# Fitting a minibinder to dephospho-CoA kinase

How does a small protein cover exposed hydrophobic side chains while satisfying the charges all around them? That is the problem posed by this site on dephospho-CoA kinase from Thermotoga maritima, where phenylalanines and leucines lie among arginines, lysines and carboxylates.

Here is the target: MVIGVTGKIGTGKSTVCEILKNKYGAHVVNVDRIGHEVLEEVKEKLVELFGGSVLEDGKVNRKKLAGIVFESRENLKKLELLVHPLMKKRVQEIINKTSGLIVIEAALLKRMGLDQLCDHVITVVASRETILKRNREADRRLKFQEDIVPQGIVVANNSTLEDLEKKVEEVMKLVWEKRE

And here is our starting binder, with 76 residues and four helices: SEDDRLALPQQIYYKMAELFGMELGLNFLEFLRELYLPDDEDATQSQVFEAAKNVSEDDFKDLMKKFVAFADAKEQ

Predicted structure:
Amino acid sequence: MVIGVTGKIGTGKSTVCEILKNKYGAHVVNVDRIGHEVLEEVKEKLVELFGGSVLEDGKVNRKKLAGIVFESRENLKKLELLVHPLMKKRVQEIINKTSGLIVIEAALLKRMGLDQLCDHVITVVASRETILKRNREADRRLKFQEDIVPQGIVVANNSTLEDLEKKVEEVMKLVWEKRE
Amino acid sequence: SEDDRLALPQQIYYKMAELFGMELGLNFLEFLRELYLPDDEDATQSQVFEAAKNVSEDDFKDLMKKFVAFADAKEQ
């Protein structure tokens, strides 16, 4: 079974993924981490395409790479054509070789077409009031993510960790039960 | 592609977030907000992209150099 976990940064998406990992044995695939790993795997190709300044201490400097790539549409296209297929291939390979529960964690799950790999999607939400209690920067970043809208089953993270765990348990009873 | 219809700053935001991660993408939006809407701490994504929509490709190269400096400063 593949469950997508999406939601705006700051809503507690990673906390839901941790609950699924610890209580249900989920193998969590974080898509941002997959992106970072793919860049490191192809770093020699990145040097060939964009020059040695993209590396720092033998590792990809993502900010410098971004600066070079986004200076021209041609460079952006080269990077996109190299990286996006490898990210999708990596996620699919993990799904194919992993038995049991897999969780795909991504804020842009739908935009990247990764929701199509999921049997179910959970969207984690939090009220603006809850976000403001954490810090003002989190509230400001929430306004930058208005394009991330609910998909699938909505889980509200507005209370304690215990309350969130109960809501995740209710979702898992729903999606884990099979009708005979 | 569908992204070709978007204003250049918005296209860059999505590719930045998709290829490099959401944190870098959100830092780019904050950078643009500080530059184009310094007095509006509550600006939305749509308001930021509207304010930045007329950035030329030549201006954008200089903008990206400033963004790299902004991102480095934010990590400290």

Every complex we examine is a computed model, so both structures and outcomes are predictions rather than measurements. Each step makes substitutions in the parent, the best binder so far, and is judged against it.

## E18I

We begin in helix 1, where Glu18 touches target His84 and Met112 and forms a salt bridge with Arg111. Isoleucine is predicted to leave stability about unchanged, so the parent stays. It keeps the packing without the bridge, which suggests that this charge pair is dispensable.

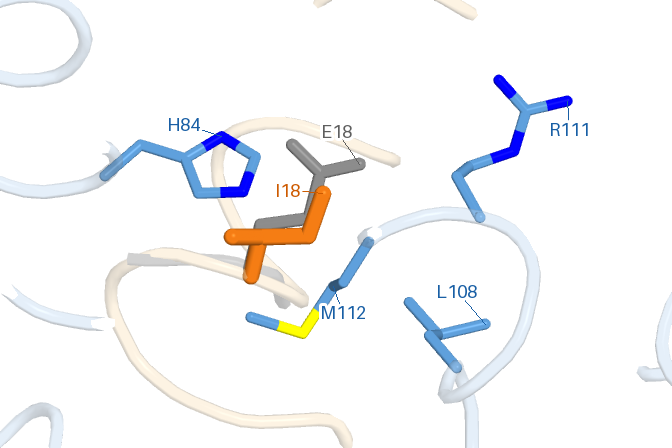
E18I beside target His84, Arg111 and Met112, with the old side chain gray, the new one orange and target residues blue. In every panel, a dashed line is a polar contact in that particular model; the text counts only contacts that most of the models share.

## E18M, L26E, Q45A and A71L

Three more positions join Glu18. Leu26 in helix 2 touches target Ile9, Arg141 and Gln145; Gln45 in helix 3 hydrogen-bonds to target Phe144 and Asp147; Ala71 in helix 4 meets target Lys63.

The set is predicted to destabilize the complex greatly and is dropped. Leu71 still meets Lys63, but Met18 loses the salt bridge, Glu26 leaves Ile9 while pairing with Arg141, and Ala45 has no side-chain hydrogen bonds. These losses may add up.

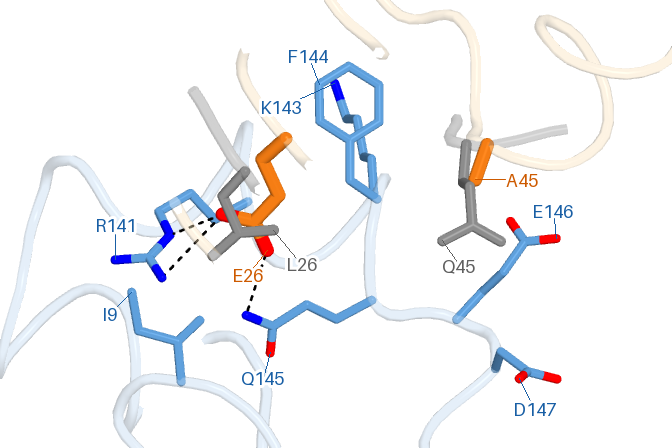
Q45A and L26E near target Ile9, Arg141, Phe144 and Asp147.

## M16V

Met16 in helix 1 rests on target Phe70. With valine, predicted stability hardly moves, and we keep methionine. The shorter side chain reaches the same ring, so length seems to matter little.

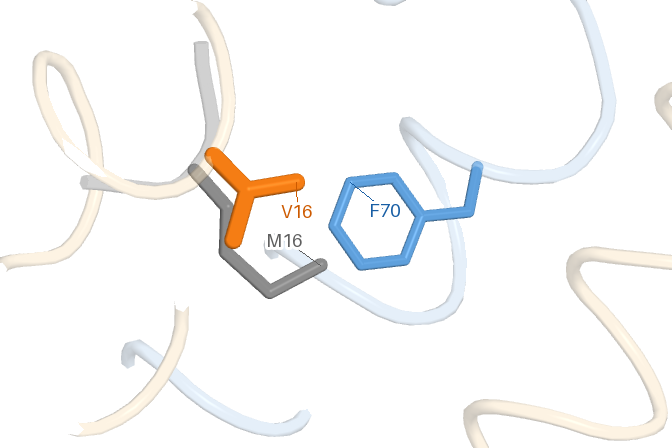
M16V beside target Phe70.

## K61N

Lys61 in helix 4 lies against target Glu71. Asparagine is predicted to make little difference and is not adopted. It preserves the contact, and lysine has no salt bridge here to lose.

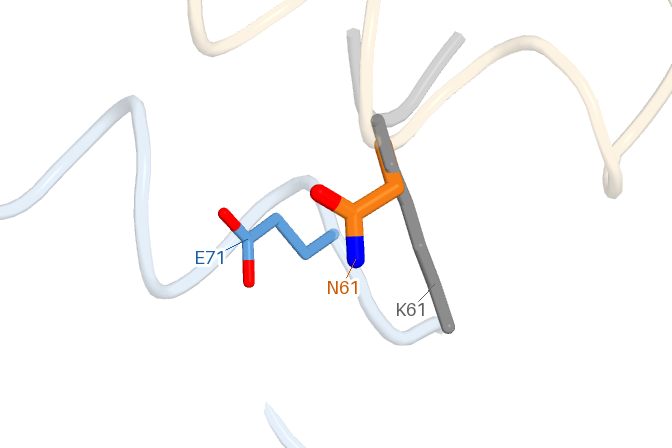
K61N beside target Glu71.

## I12Y, Y14D, L19T and F20Q

Now consider helix 1 more broadly. Ile12 touches target Phe70, and Tyr14 target Arg111 and Asp147. Leu19 meets target Leu79, Val83 and His84, while Phe20 sits among target Leu39, Arg62, Leu65, Ala66, Phe70 and Leu79.

We discard this combination, which is predicted to destabilize the complex severely. Tyr12 adds hydrogen bonds and Asp14 pairs with Arg111, but Thr19 retains only Val83, and Gln20 loses Ala66, Phe70 and Leu79. The polar gains probably cannot repay the lost hydrophobic burial.

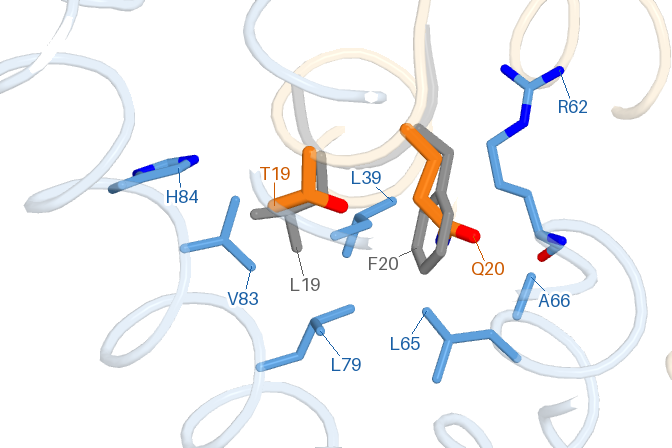
F20Q and L19T among target Leu39, Leu65, Leu79 and Val83.

## L19F, L29M and Q45L

Leu19 occupies the patch around target Val83, while Leu29 in helix 2 and the hydrogen-bonding Gln45 both touch target Phe144. Replacing them is predicted to destabilize the complex slightly, so the parent stands. Phe19 extends to target Met87 and Met29 stays on Phe144, but Leu45 gives up hydrogen bonds, perhaps outweighing any gain.

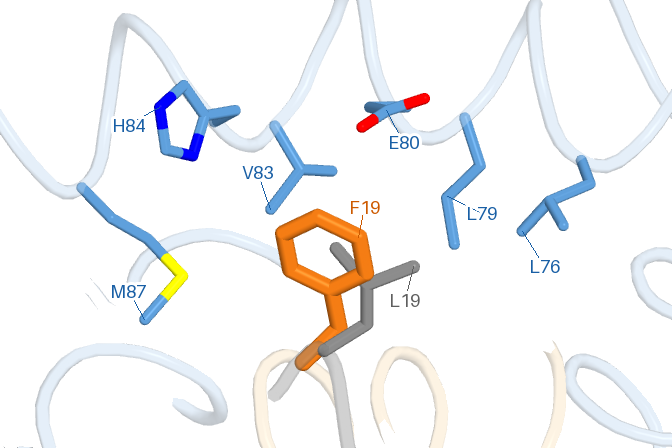
L19F among target Leu79, Val83, His84 and Met87.

## L29M

What about changing only Leu29, beside target Phe144? This is predicted to stabilize the complex, giving us a new parent. Met29 touches the same ring, so the contacts offer little explanation, though its flexibility may improve the fit. The previous setback therefore probably involves L19F or Q45L.

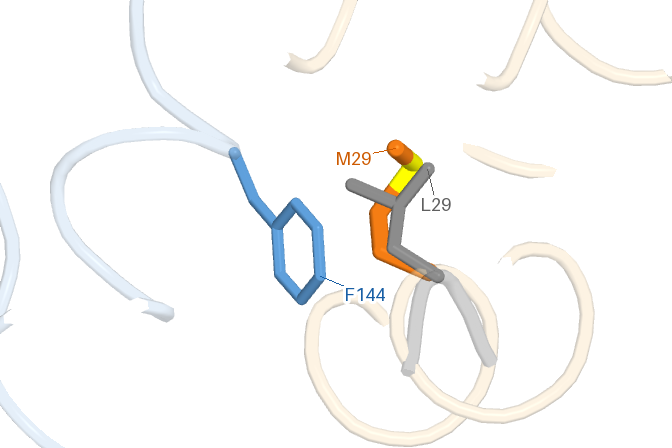
L29M beside target Phe144.

## K15R, E18D and L19Q

Lys15 in helix 1 lies across target Phe70 and Leu76 and pairs with Glu80; Glu18 and Leu19 both touch target His84. Together, the substitutions are predicted to destabilize the complex sharply, and none is kept. Arg15 preserves the bridge, but Asp18 holds only target Met112, and Gln19 only target Val83. A polar side chain in that greasy patch is again a suspect.

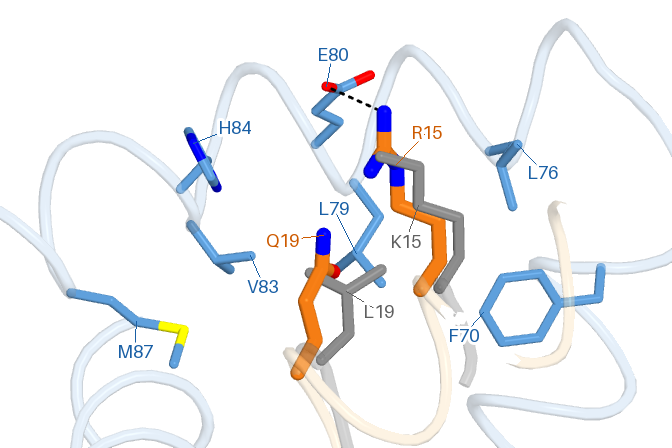
L19Q and K15R near target Phe70, Leu76, Glu80 and Val83.

## M16I, F20I, M22E and Q45K

Met16 and Phe20 share target Phe70, and Gln45 bonds to target Asp147. Met22 in helix 2 nestles against target Ile9, Ala107, Leu108 and Gln145.

This variant is predicted to destabilize the complex and is set aside. Ile16 adds target Ala66 and Lys45 pairs with Asp147, but Ile20 misses target Leu39 and Glu22 loses methionine's packing. Reduced nonpolar contact is a plausible cause.

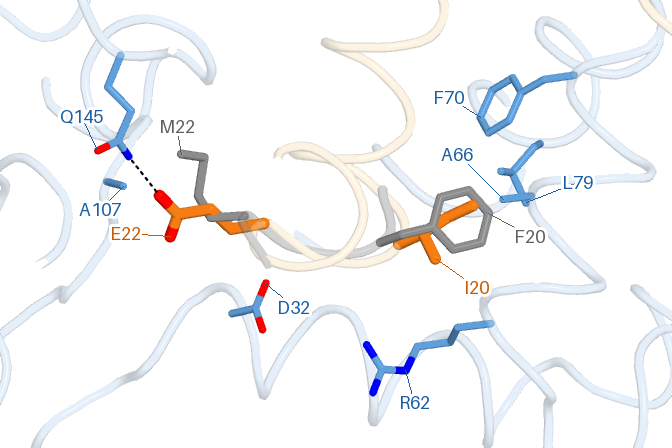
F20I and M22E near target Asp32, Phe70, Ala107 and Gln145.

## L19F, M22E, A71L and E75D

Again we take Leu19, by target Val83, and Met22, by target Ile9. Ala71 touches target Lys63, which also pairs with Glu75 in the binder's tail.

These substitutions are predicted to stabilize the complex, and all enter the parent. Phe19 adds target Met87, Glu22 now bridges to target Lys13 despite nearby Asp32, and Leu71 and Asp75 keep Lys63. Fuller packing and the new charge pair may both help, but we cannot separate them.

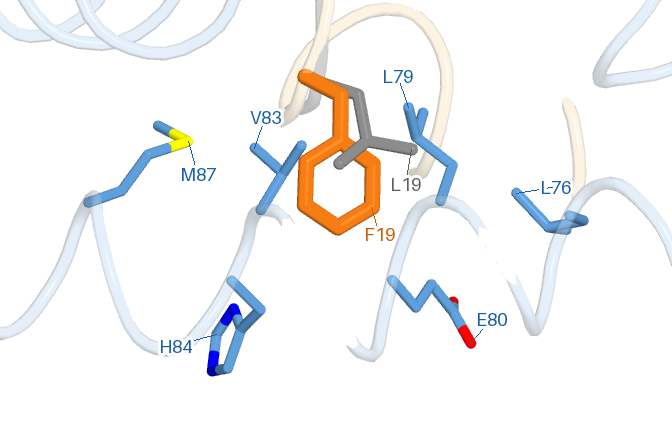
L19F with target Leu79, Glu80, Val83 and Met87.

## L8I, N27D and F60A

Leu8 in helix 1 grazes target Arg73, and Phe60 in helix 4 brushes target Phe70 and Glu71. Asn27 in helix 2 hydrogen-bonds to target Arg141.

We carry all three substitutions forward, as they are predicted to stabilize the complex together. Ile8 has no lasting contact, Ala60 meets Glu71, and Asp27 forms a salt bridge with Arg141. That bridge is an appealing explanation, though untested alone.

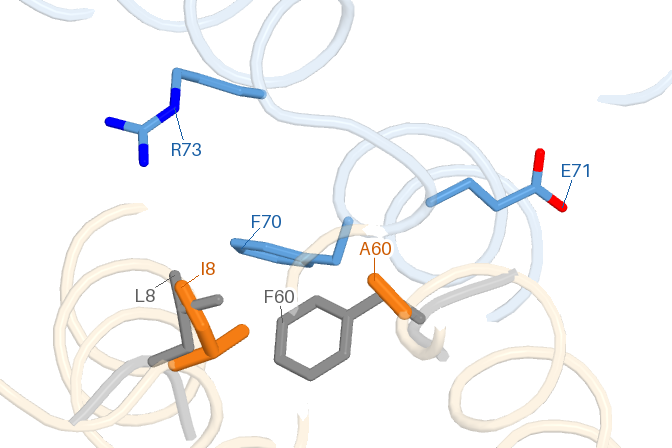
F60A and L8I near target Phe70, Glu71 and Arg73.

## F19L, E22Y, L35E and E57D

Phe19 reaches target Met87, Glu22 pairs with target Lys13, and Glu57 in helix 4 with target Arg73. Leu35 in helix 2 has no regular partner.

The changes are predicted to destabilize the complex a little, so we leave them. Glu35 stays unengaged, Asp57 keeps its bridge, and Tyr22 gains target Ile9, Leu108 and Ile148. That packing may partly offset losing Lys13 and Met87.

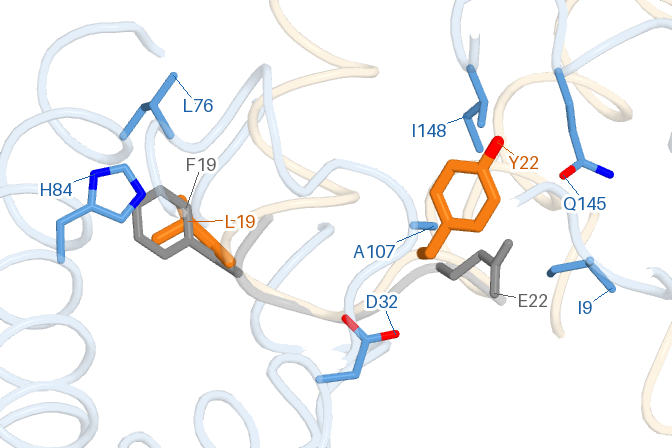
E22Y and F19L near target Ile9, His84, Ala107 and Ile148.

## E18M, F20I, Q45L and D75E

Glu18 now hydrogen-bonds to target His84. Phe20 fills its pocket, Gln45 bonds along target Lys143 to Asp147, and Asp75 pairs with target Lys63.

Substituting them is predicted to destabilize the complex; the parent remains. Met18 trades His84 for packing and Glu75 keeps the bridge. The likelier costs are Ile20 falling short of target Leu39 and Leu45 shedding hydrogen bonds.

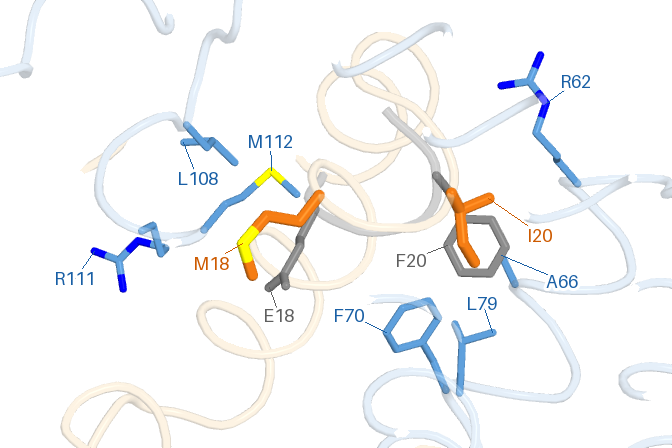
F20I and E18M near target Phe70, Leu79, Arg111 and Met112.

## Y14W, K61R and M64T

Tyr14 hydrogen-bonds to target Asp147, while Lys61 and Met64 in helix 4 touch target Glu71. This trio is predicted to destabilize the complex and goes no further. Arg61 keeps Glu71, but Thr64 loses it, and Trp14 gains target Leu108 while losing the hydrogen bond. Either loss could matter.

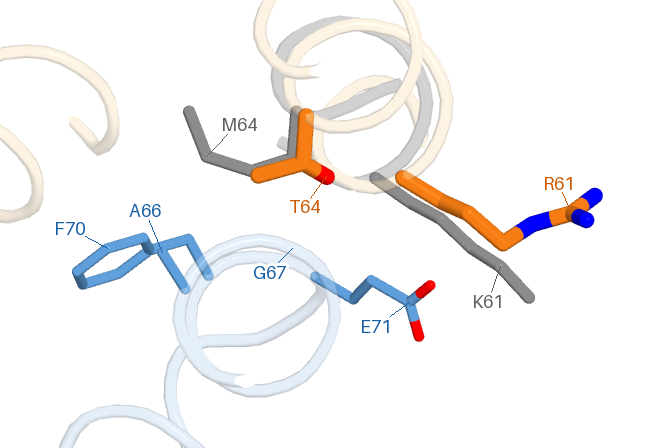
M64T and K61R near target Gly67, Phe70 and Glu71.

## F20V, E22M and L71A

Phe20 spans the pocket from target Leu39 to Phe70, Glu22 pairs with target Lys13, and Leu71 touches target Lys63. The replacements are predicted to destabilize the complex, and we keep the parent. Ala71 holds its contact, Met22 loses the bridge, and Val20 reaches only target Arg62 and Phe70. An underfilled pocket probably contributes.

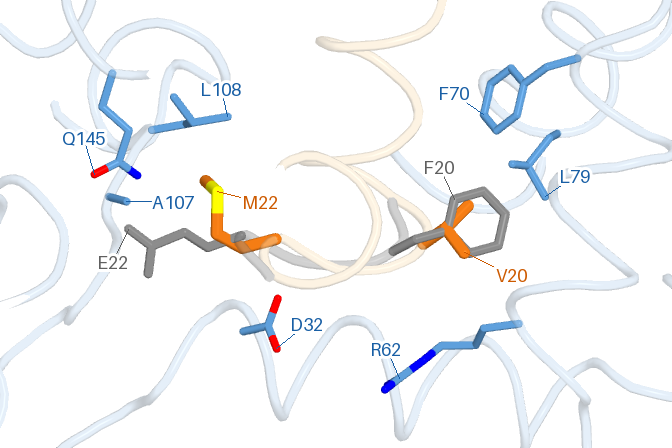
F20V and E22M near target Asp32, Arg62, Phe70 and Leu108.

## L26E, M29L and Q45L

Leu26, Met29 and Gln45 all surround target Phe144. Changing them is predicted to destabilize the complex, so they stay. Leu29 still meets the ring, but Glu26 loses it and target Ile9, and Leu45 forfeits hydrogen bonds. Undoing the favorable L29M probably adds to the cost.

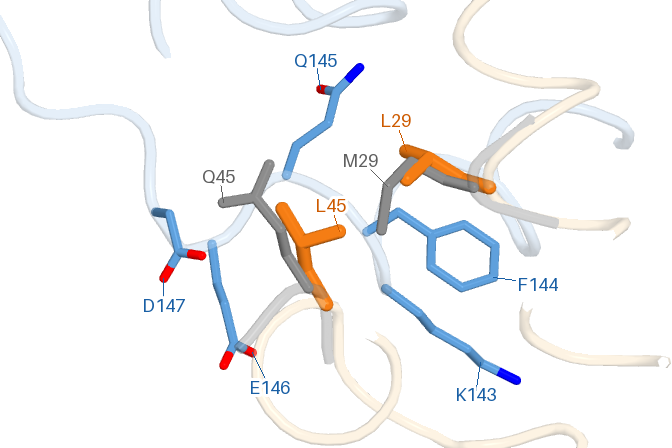
Q45L and M29L near target Lys143, Phe144 and Asp147.

## What this target wants

The best design carries L8I, L19F, M22E, N27D, L29M, F60A, A71L and E75D, which together are predicted to stabilize the complex greatly relative to the start, with a confidently modeled interface.

Its sequence is: SEDDRLAIPQQIYYKMAEFFGEELGLDFMEFLRELYLPDDEDATQSQVFEAAKNVSEDDAKDLMKKFVAFLDAKDQ

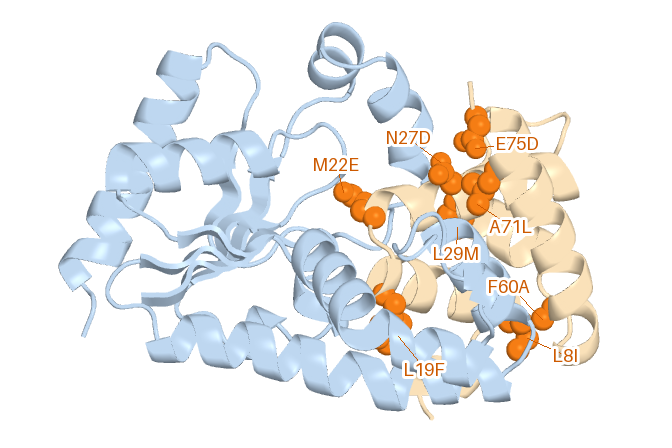
The final complex, with the target pale blue, the binder pale orange and substituted side chains as orange spheres.

The predictions favor large hydrophobic side chains at binder positions 19 and 20, with phenylalanines against the target's Val83 patch and in its Leu39 to Phe70 pocket. Around target Phe144, they favor binder Leu26, Met29 and a hydrogen-bonding Gln45. At the polar contacts, the best design pairs binder Tyr14 with target Asp147 and offers acidic side chains to target Lys13, Lys63, Arg73 and Arg141. Binder positions 16, 18 and 61 appear more tolerant.

The models argue against small or polar residues at 19 and 20, glutamate at 26, and replacing Gln45. Those warnings come from combined substitutions, and only Met29 shows a predicted benefit on its own.